# A nanobody against a ChrR-like cupin domain

The target is a ChrR-like cupin domain-containing protein from Gordonia.

Target sequence: MDTSSVSTAGWDINPDGTADWVPWGEGDLARAKVLASGDDYMLVLVEARAGYRGSPHEHTSTEFSHVLSGRLRNQGIEMTSGGAYVAAIGSRHDDFEALEDATYLSVFRI

Starting nanobody (both chains are numbered sequentially, without an antibody numbering scheme): QVQLVESGGGLVQVGGSLRLSCVVSGSIDIYDTMGWYRQAPGKRREMVADIYGAAITRYAGSVKGRFTISRDNAKKTSYLQMNNVKPEDTGVYYCRLKGLTDYWGQGTQVTVSS

A model of the two together, with the target as the first chain:
Amino acid sequence: MDTSSVSTAGWDINPDGTADWVPWGEGDLARAKVLASGDDYMLVLVEARAGYRGSPHEHTSTEFSHVLSGRLRNQGIEMTSGGAYVAAIGSRHDDFEALEDATYLSVFRI
Amino acid sequence: QVQLVESGGGLVQVGGSLRLSCVVSGSIDIYDTMGWYRQAPGKRREMVADIYGAAITRYAGSVKGRFTISRDNAKKTSYLQMNNVKPEDTGVYYCRLKGLTDYWGQGTQVTVSS
């Protein structure tokens, strides 16, 4: 249709963030949904209840994160809304805890 | 040190089901990606499914809706449930553990017959 001149070729658009929730990490205190993905990258929204602890691990990809709400401790540093980090490949992640119910974005490759 | 052993391959009729397993010996990280790849004769090895962490998954378009990947981290095992198989699913299936170092299994043959 030539009246629809805008192309979305190469795009995958999720306009309202609808996706299934899946478990995040170990236990039952956090859940996540994949908001978008491409070229092995995942953009994930995580909801973690207070007391959620991330399992120790080494990053296999550069990982970006951005705190939307709540309070968490990350490698000994408290982070709240607006906070962000990047973790390099090979870095150790062994101190992550939701101190309050928290919501954050995470971007990584699988 | 780290070894991956696939099992569960074999002959399956078109439309049937088969479940593959991959057991990892040695230490694994829950945040390592476990995956299944396949290779038909004369073709490149292709991704079939990946699982990261507890339940972040992706699938090749040709298997979406028919195959399901899962993992049991306590048993260090990934599973590929293959349903409604088609002739084009024939090939050698390899499991992969992707961490800082990639590890591959030896492969298990899946043959879909009419």
């Amino acid at each position: 249709m030539d009246t629809s001149s805008v192309s979305t070729a190469g795009w995958d658009i999720n306009p309202d963030g609808t996706a299934d929730w899946v478990p995040w990490g170990e236990g039952d205190l956090a859940r996540a949904k994949v908001l978008a993905s491409g070229d092995d990258y995942m953009l994930v929204l995580v909801e973690a209840r207070a007391g959620y602890r991330g399992s120790p691990h080494e990053h296999t990809s550069t990982e970006f994160s951005h705190v939307l709400s709540g309070r968490l401790r990350n490698q000994g540093i408290e982070m709240t809304s607006g906070g962000a980090y990047v973790a390099a490949i090979g870095s150790r992640h062994d101190d992550f805890e939701a101190l309050e119910d928290a919501t954050y974005l995470s971007v990584f490759r699988i | 040190q780290v070894q991956l052993v696939e099992s569960g391959g074999g002959l399956v009729q078109v439309g049937g089901s088969l479940r593959l397993s991959c057991v990892v010996s040695g230490s694994i990280d829950i945040y390592d990606t476990m995956g299944w790849y396949r290779q038909a004769p004369g073709k490149r090895r292709e991704m079939v499914a990946d699982i990261y962490g507890a339940a972040i998954t992706r699938y090749a378009g040709s298997v979406k809706g028919r195959f399901t990947i899962s993992r049991d981290n306590a048993k260090k095992t990934s599973y590929l449930q293959m349903n409604n198989v088609k002739p084009e699913d024939t090939g050698v299936y390899y499991c992969r553990l992707k961490g800082l170092t990639d590890y591959w299994g030896q492969g298990t043959q899946v043959t879909v017959s009419s």

All structures and effects on binding below are a model's predictions, and none was measured.

## CDR2 and its neighboring loops

Step 1 tried D50→G + G53→M, which enhanced predicted affinity. The binder's G53 had made no steady contact, whereas methionine packed against target W24 and G25. Position 50 only grazed target I110, before and after. Nearby, binder Y31 gained a hydrogen bond to the backbone of target S55, although binder D29 lost its hold on target H57 and E58. The added nonpolar packing plausibly helped, but this step could not separate the swaps. Both entered the working design.

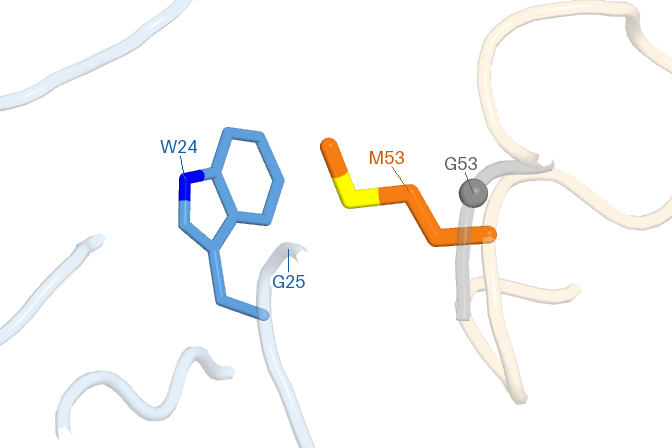
G53→M beside target W24 and G25, with the old side chain gray, the new one orange and target residues blue. The close-ups each come from a single predicted structure, whose polar contacts are dashed; the text goes by what most predictions agree on, which may be fewer bonds.

In step 2, given Y31→N + T57→I, the model expected greatly diminished binding. Binder Y31 had rested on target S55 and H57, while T57 had only brushed target M42. The variant could not be placed with confidence, leaving no new contacts to read. Losing the tyrosine seemed the likelier cause.

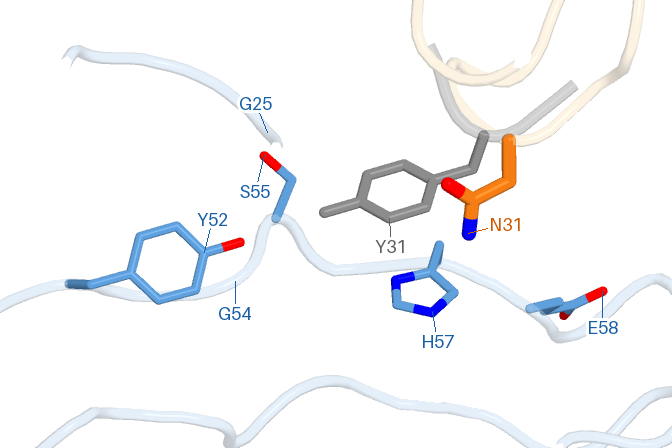
Y31→N near target S55, H57 and E58.

Step 3 made I30→R + L100→W, with a large predicted loss in complex formation. Binder I30 had lain against target G25 and E26, and L100 against target E58. Again no reliable arrangement emerged, so neither the new charge nor the larger ring could be singled out.

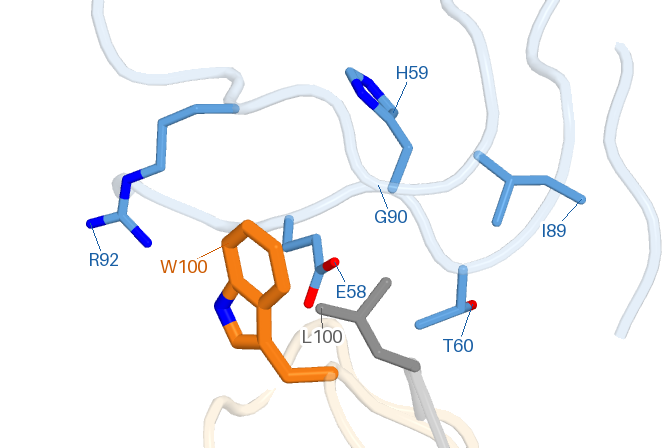
L100→W near target E58, T60 and I89.

The M53→V variant of step 4 showed much poorer predicted binding. Valine still met target W24 but no longer reached G25, and binder Y31 lost its hydrogen bond to target S55. Methionine's longer, flexible chain probably spanned this surface in a way that a short, branched one could not.

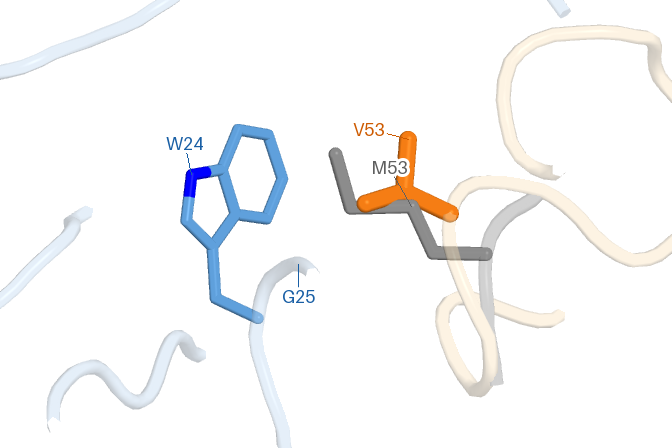
M53→V beside target W24 and G25.

In step 5, G50→Y reduced predicted affinity. Where glycine had hardly met the target, tyrosine packed on target I110 and hydrogen-bonded to target D40. However, binder T33, I56 and R58 lost packing with target I110, V22 and D40, respectively. The ring apparently made its contacts at its neighbors' expense.

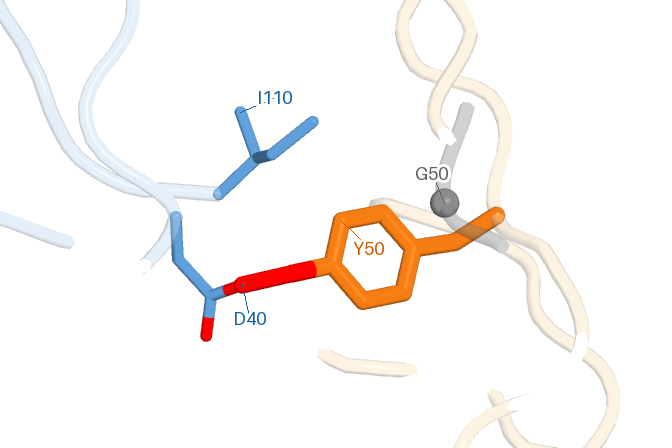
G50→Y with target D40 and I110.

## Around target S55, W24 and E58

With Y31→Q in step 6, the model expected far weaker binding. Glutamine kept the packing on target H57 but lost both packing and hydrogen bond at S55. Binder I30 and M53 also left target G25, and new CDR3 contacts did not compensate. This lone swap suggested that the tyrosine held the surrounding interface in place.

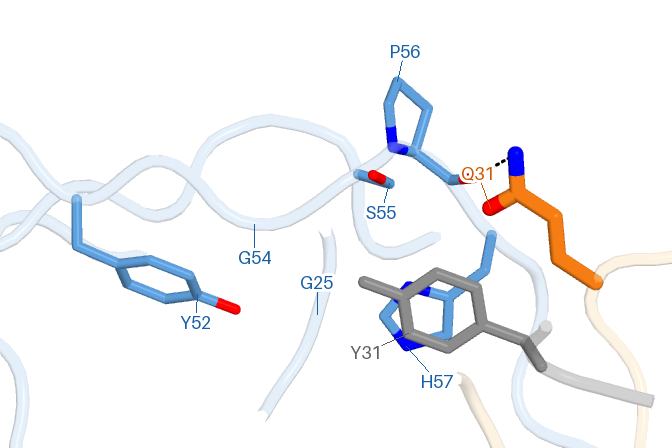
Y31→Q near target S55 and H57.

Step 7, M53→G + A55→S, brought a large predicted loss. Serine met target V22 as alanine had, but glycine gave up target W24 and G25. CDR1 also traded contacts at target G25, E26 and S55 for others at E58 and T60. In light of step 4, removing methionine was the likelier cause.

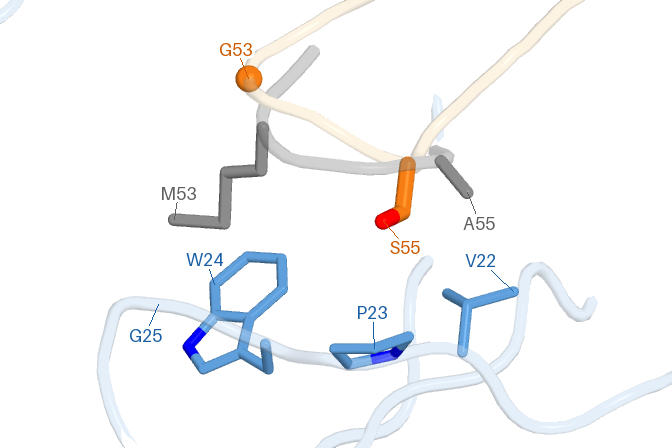
M53→G + A55→S along target V22, P23, W24 and G25.

The L100→I variant of step 8 showed essentially unchanged predicted binding. Isoleucine packed against target E58 just as leucine had, so the branching of the side chain seemed to matter little. The working design kept leucine.

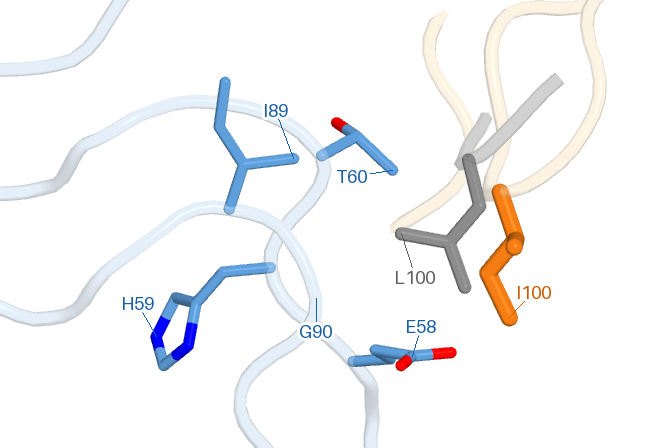
L100→I beside target E58.

In step 9, Y52→I + I56→S sharply reduced predicted affinity. Binder Y52 had covered target W24, F108 and I110, and I56 had covered target V22, W24 and V34. The model found no dependable placement for the variant. Removing a ring and a branched nonpolar chain together probably left too little to match this hydrophobic patch.

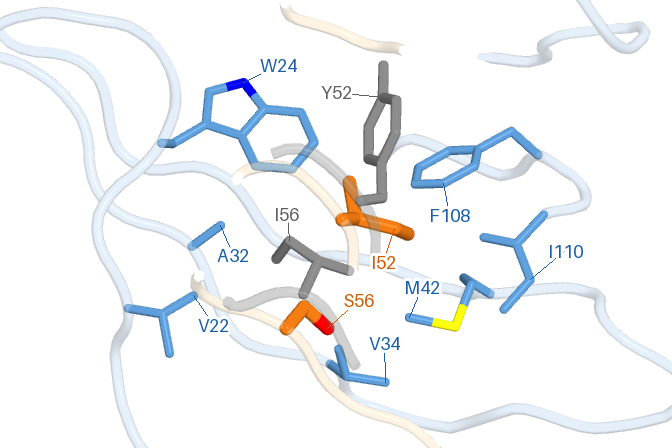
Y52→I + I56→S near target V22, W24, V34, F108 and I110.

Given Y31→N + G50→D in step 10, expected binding was greatly diminished. The nanobody shifted on the target. Asparagine kept target H57 and hydrogen-bonded to the backbone of E58, but lost S55, while aspartate found no steady partner. Binder I30 and M53 left target G25, as in step 6, though the aspartate may have shared responsibility.

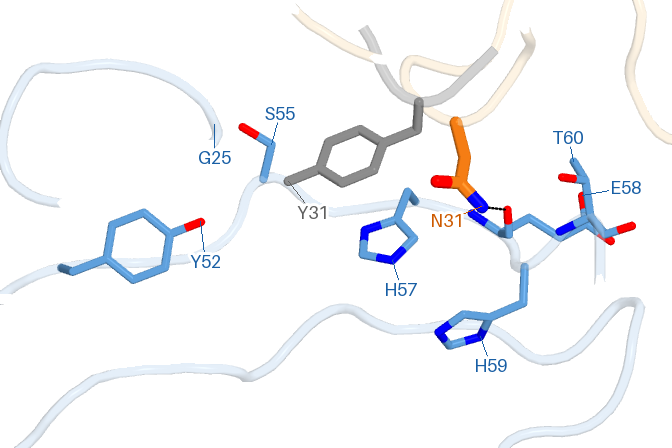
Y31→N near target S55, H57 and E58.

## CDR3 and the contacts at target D40 and I110

Step 11, R58→K + L100→E, made no real difference to predicted complex formation. Lysine preserved arginine's salt bridge with target D40 but gave up its packing on target M42 and I110. Glutamate still lay against target E58, despite their like charges. Both positions seemed tolerant, unless the effects had canceled. Neither swap was kept.

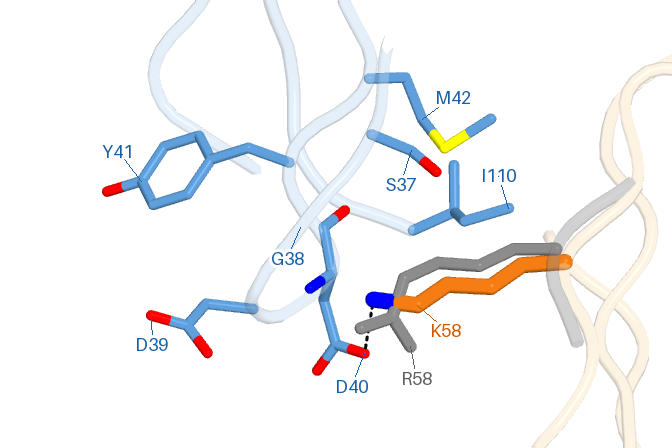
R58→K near target D40, M42 and I110.

The Y31→F + G50→S variant of step 12 showed poorer predicted binding. Phenylalanine stayed on target S55 and H57 but, lacking a hydroxyl, lost the hydrogen bond. Serine, like glycine, only grazed target I110. Binder I30, Y52 and A54 also lost packing along target P23 to G25. The missing hydroxyl was a plausible cause, though serine's part was unresolved.

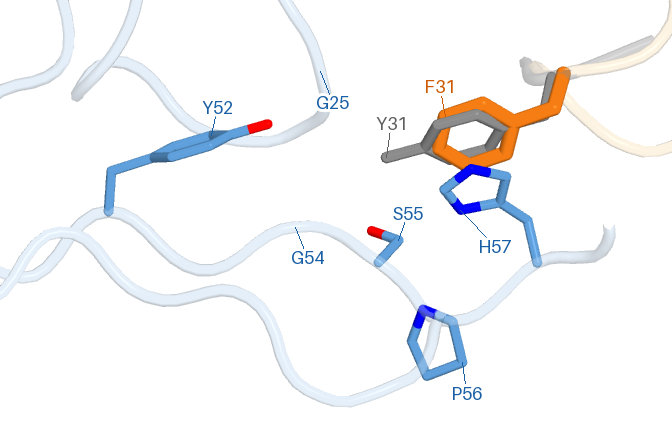
Y31→F beside target S55 and H57.

In step 13, G99→K enhanced predicted affinity. Lysine, like glycine, only skimmed target T60. Its neighbor, binder K98, gained packing on T60, while binder R58 lost target I110. These contacts did not clearly explain the result; a change in loop shape, or added positive charge near an acidic target, may have contributed. K99 joined the working design.

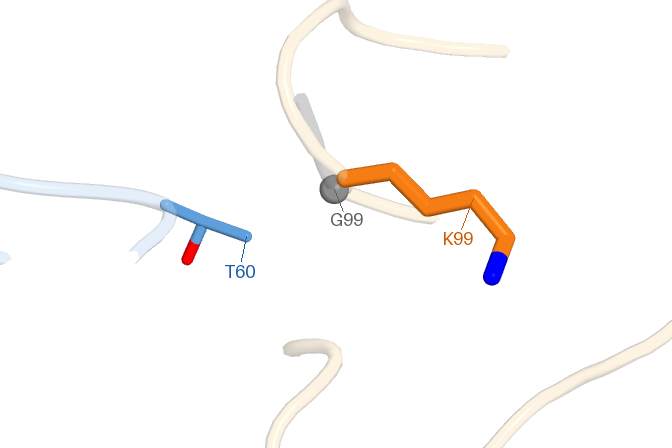
G99→K near target T60.

With Y52→W in step 14, the model expected diminished binding. Tryptophan met the same target residues as tyrosine: W24, F108 and I110. Binder R58 regained target I110, but binder I56 lost target V22, so the larger ring may have nudged CDR2 out of position.

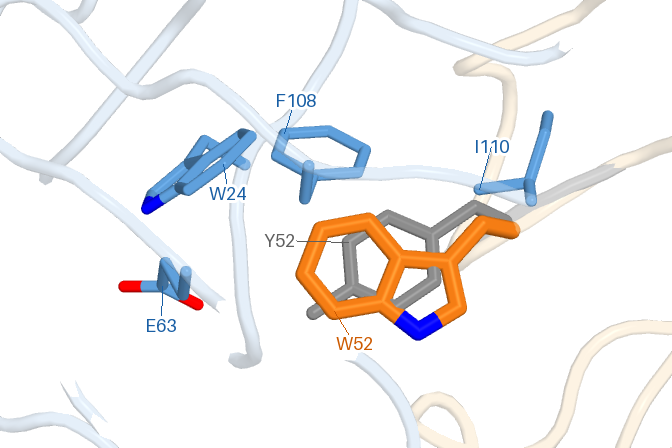
Y52→W among target W24, F108 and I110.

Step 15, D32→E + R58→N, brought a predicted gain. Binder D32 had brushed target T60, and glutamate made no steady contact. Asparagine replaced the salt bridge to target D40 with a hydrogen bond, kept M42, left D39 and picked up I110. A shorter polar side chain may have fitted well here, but neither swap was tried alone. Both passed into the working design.

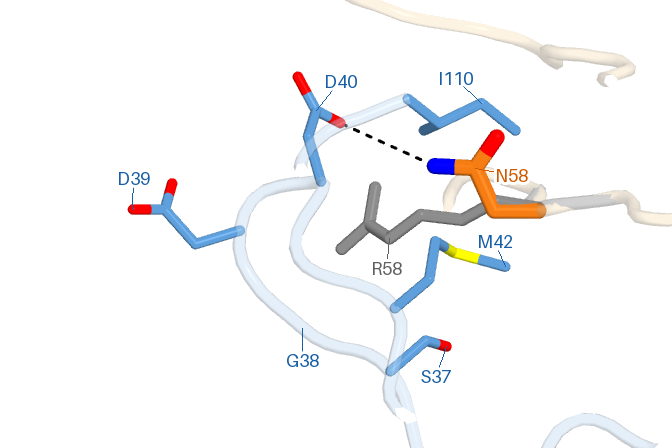
R58→N near target D40, M42 and I110.

## CDR2 along target V22 and W24

The A55→W + K99→Y variant of step 16 showed much poorer predicted binding. Tryptophan extended alanine's contact with target V22 to P23, and tyrosine, unlike lysine, hydrogen-bonded to target E58. Yet binder Y52 lost target W24, and binder I56 lost target V22. The added bulk may have displaced CDR2, and losing the lysine may also have hurt.

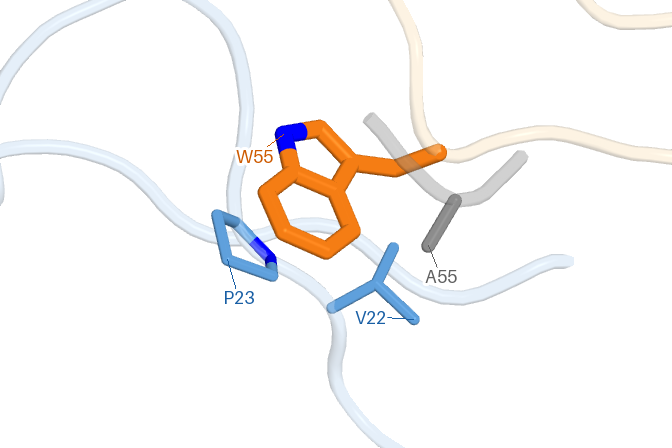
A55→W beside target V22 and P23.

Step 17 applied M53→G + A55→S to the updated working design and reduced predicted affinity, though less severely than in step 7. Serine again kept target V22, and glycine again forfeited target W24 and G25. Binder I56 also lost V22. This time CDR1 retained its contacts, which might explain the milder loss.

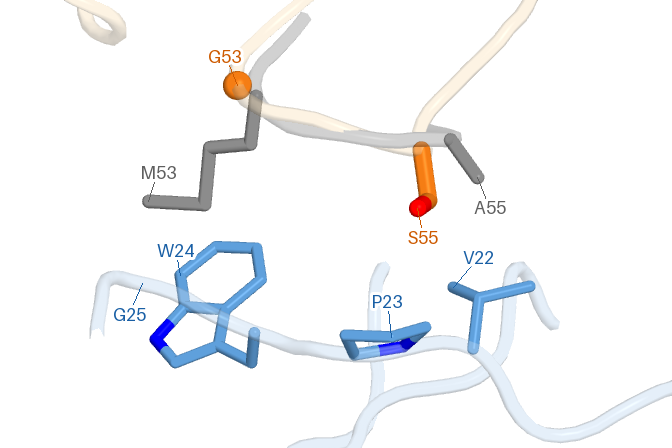
M53→G + A55→S near target V22, W24 and G25.

Given Y31→F + Y52→H in step 18, the model expected far weaker binding. Phenylalanine again kept its packing but lost the hydrogen bond to target S55. The smaller, more polar histidine held target F108 and I110 but not W24, and binder I56 left target V22. Weakening both tyrosine sites at once probably accounted for the size of the loss.

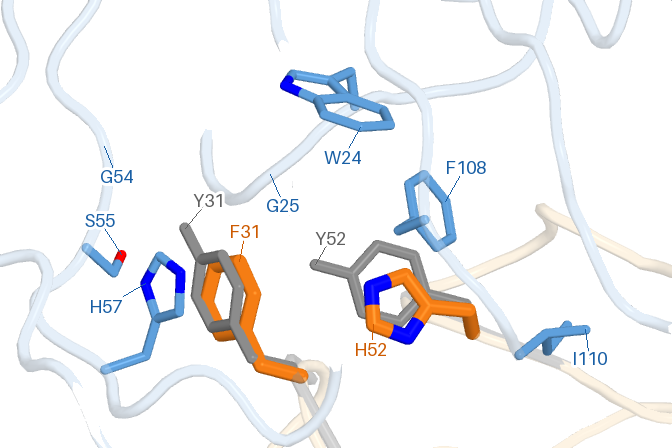
Y31→F + Y52→H with target S55, H57, W24, F108 and I110.

Step 19, G50→W + I56→L, produced a predicted loss. Tryptophan added packing on target M42 and I110, but binder N58 lost M42 and its hydrogen bond to target D40. Leucine kept only target V34, giving up isoleucine's contacts with V22, W24 and V44. Crowding at position 50, as suggested by step 5, and a poorer shape at 56 could both have contributed.

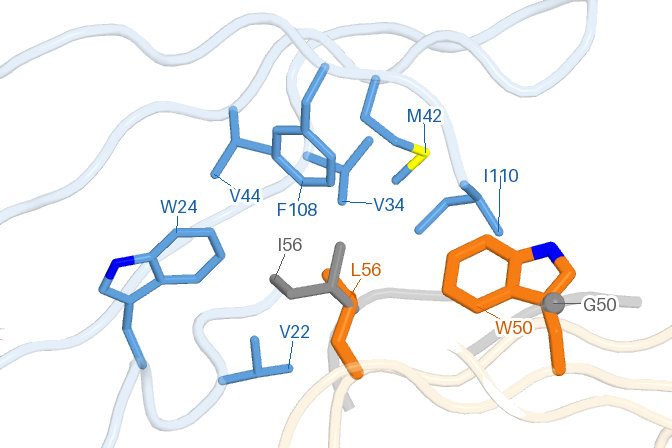
G50→W + I56→L near target V22, W24, V34, M42 and I110.

## The whole interface

The best design was the one from step 15, carrying D32→E + D50→G + G53→M + R58→N + G99→K. Its interface was modelled with confidence, and its predicted binding was far better than that of the starting nanobody.

Final sequence: QVQLVESGGGLVQVGGSLRLSCVVSGSIDIYETMGWYRQAPGKRREMVAGIYMAAITNYAGSVKGRFTISRDNAKKTSYLQMNNVKPEDTGVYYCRLKKLTDYWGQGTQVTVSS

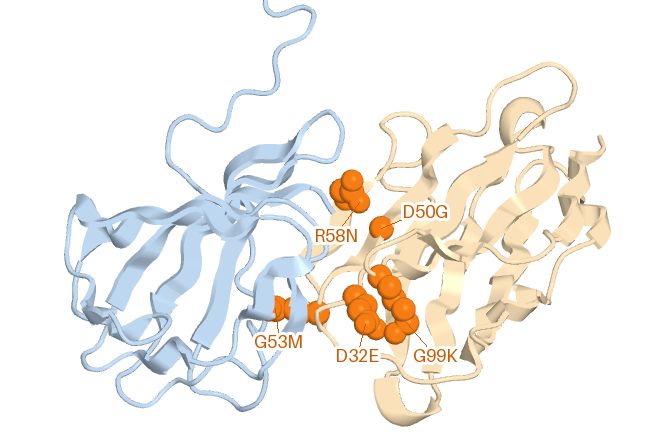
The final complex, with the target pale blue, the binder pale orange and side chains that differ from the start as orange spheres.

The predictions favored close nonpolar packing by CDR2 around target W24. This meant a long, flexible methionine at binder 53 reaching target W24 and G25, a tyrosine at 52 spanning target W24, F108 and I110, and an isoleucine at 56 against target V22, W24, V34 and V44, although 56 was never changed alone. In CDR1, they favored tyrosine at 31, offering a ring to target S55 and H57 and a hydrogen bond to the S55 backbone.

Around this core, binder 58 suited a polar partner for target D40, and a salt bridge was not required. Lysine was preferred to glycine at 99, for unclear reasons, while 100 accepted isoleucine or glutamate. Binder R96 and K98 hydrogen-bonded to the backbone of target I110 and R109, respectively, but were never varied.

The predictions argued against replacing either tyrosine or shortening M53. They also favored keeping binder 50 and 55 small: variants with large rings there gained contacts of their own while neighboring residues lost theirs.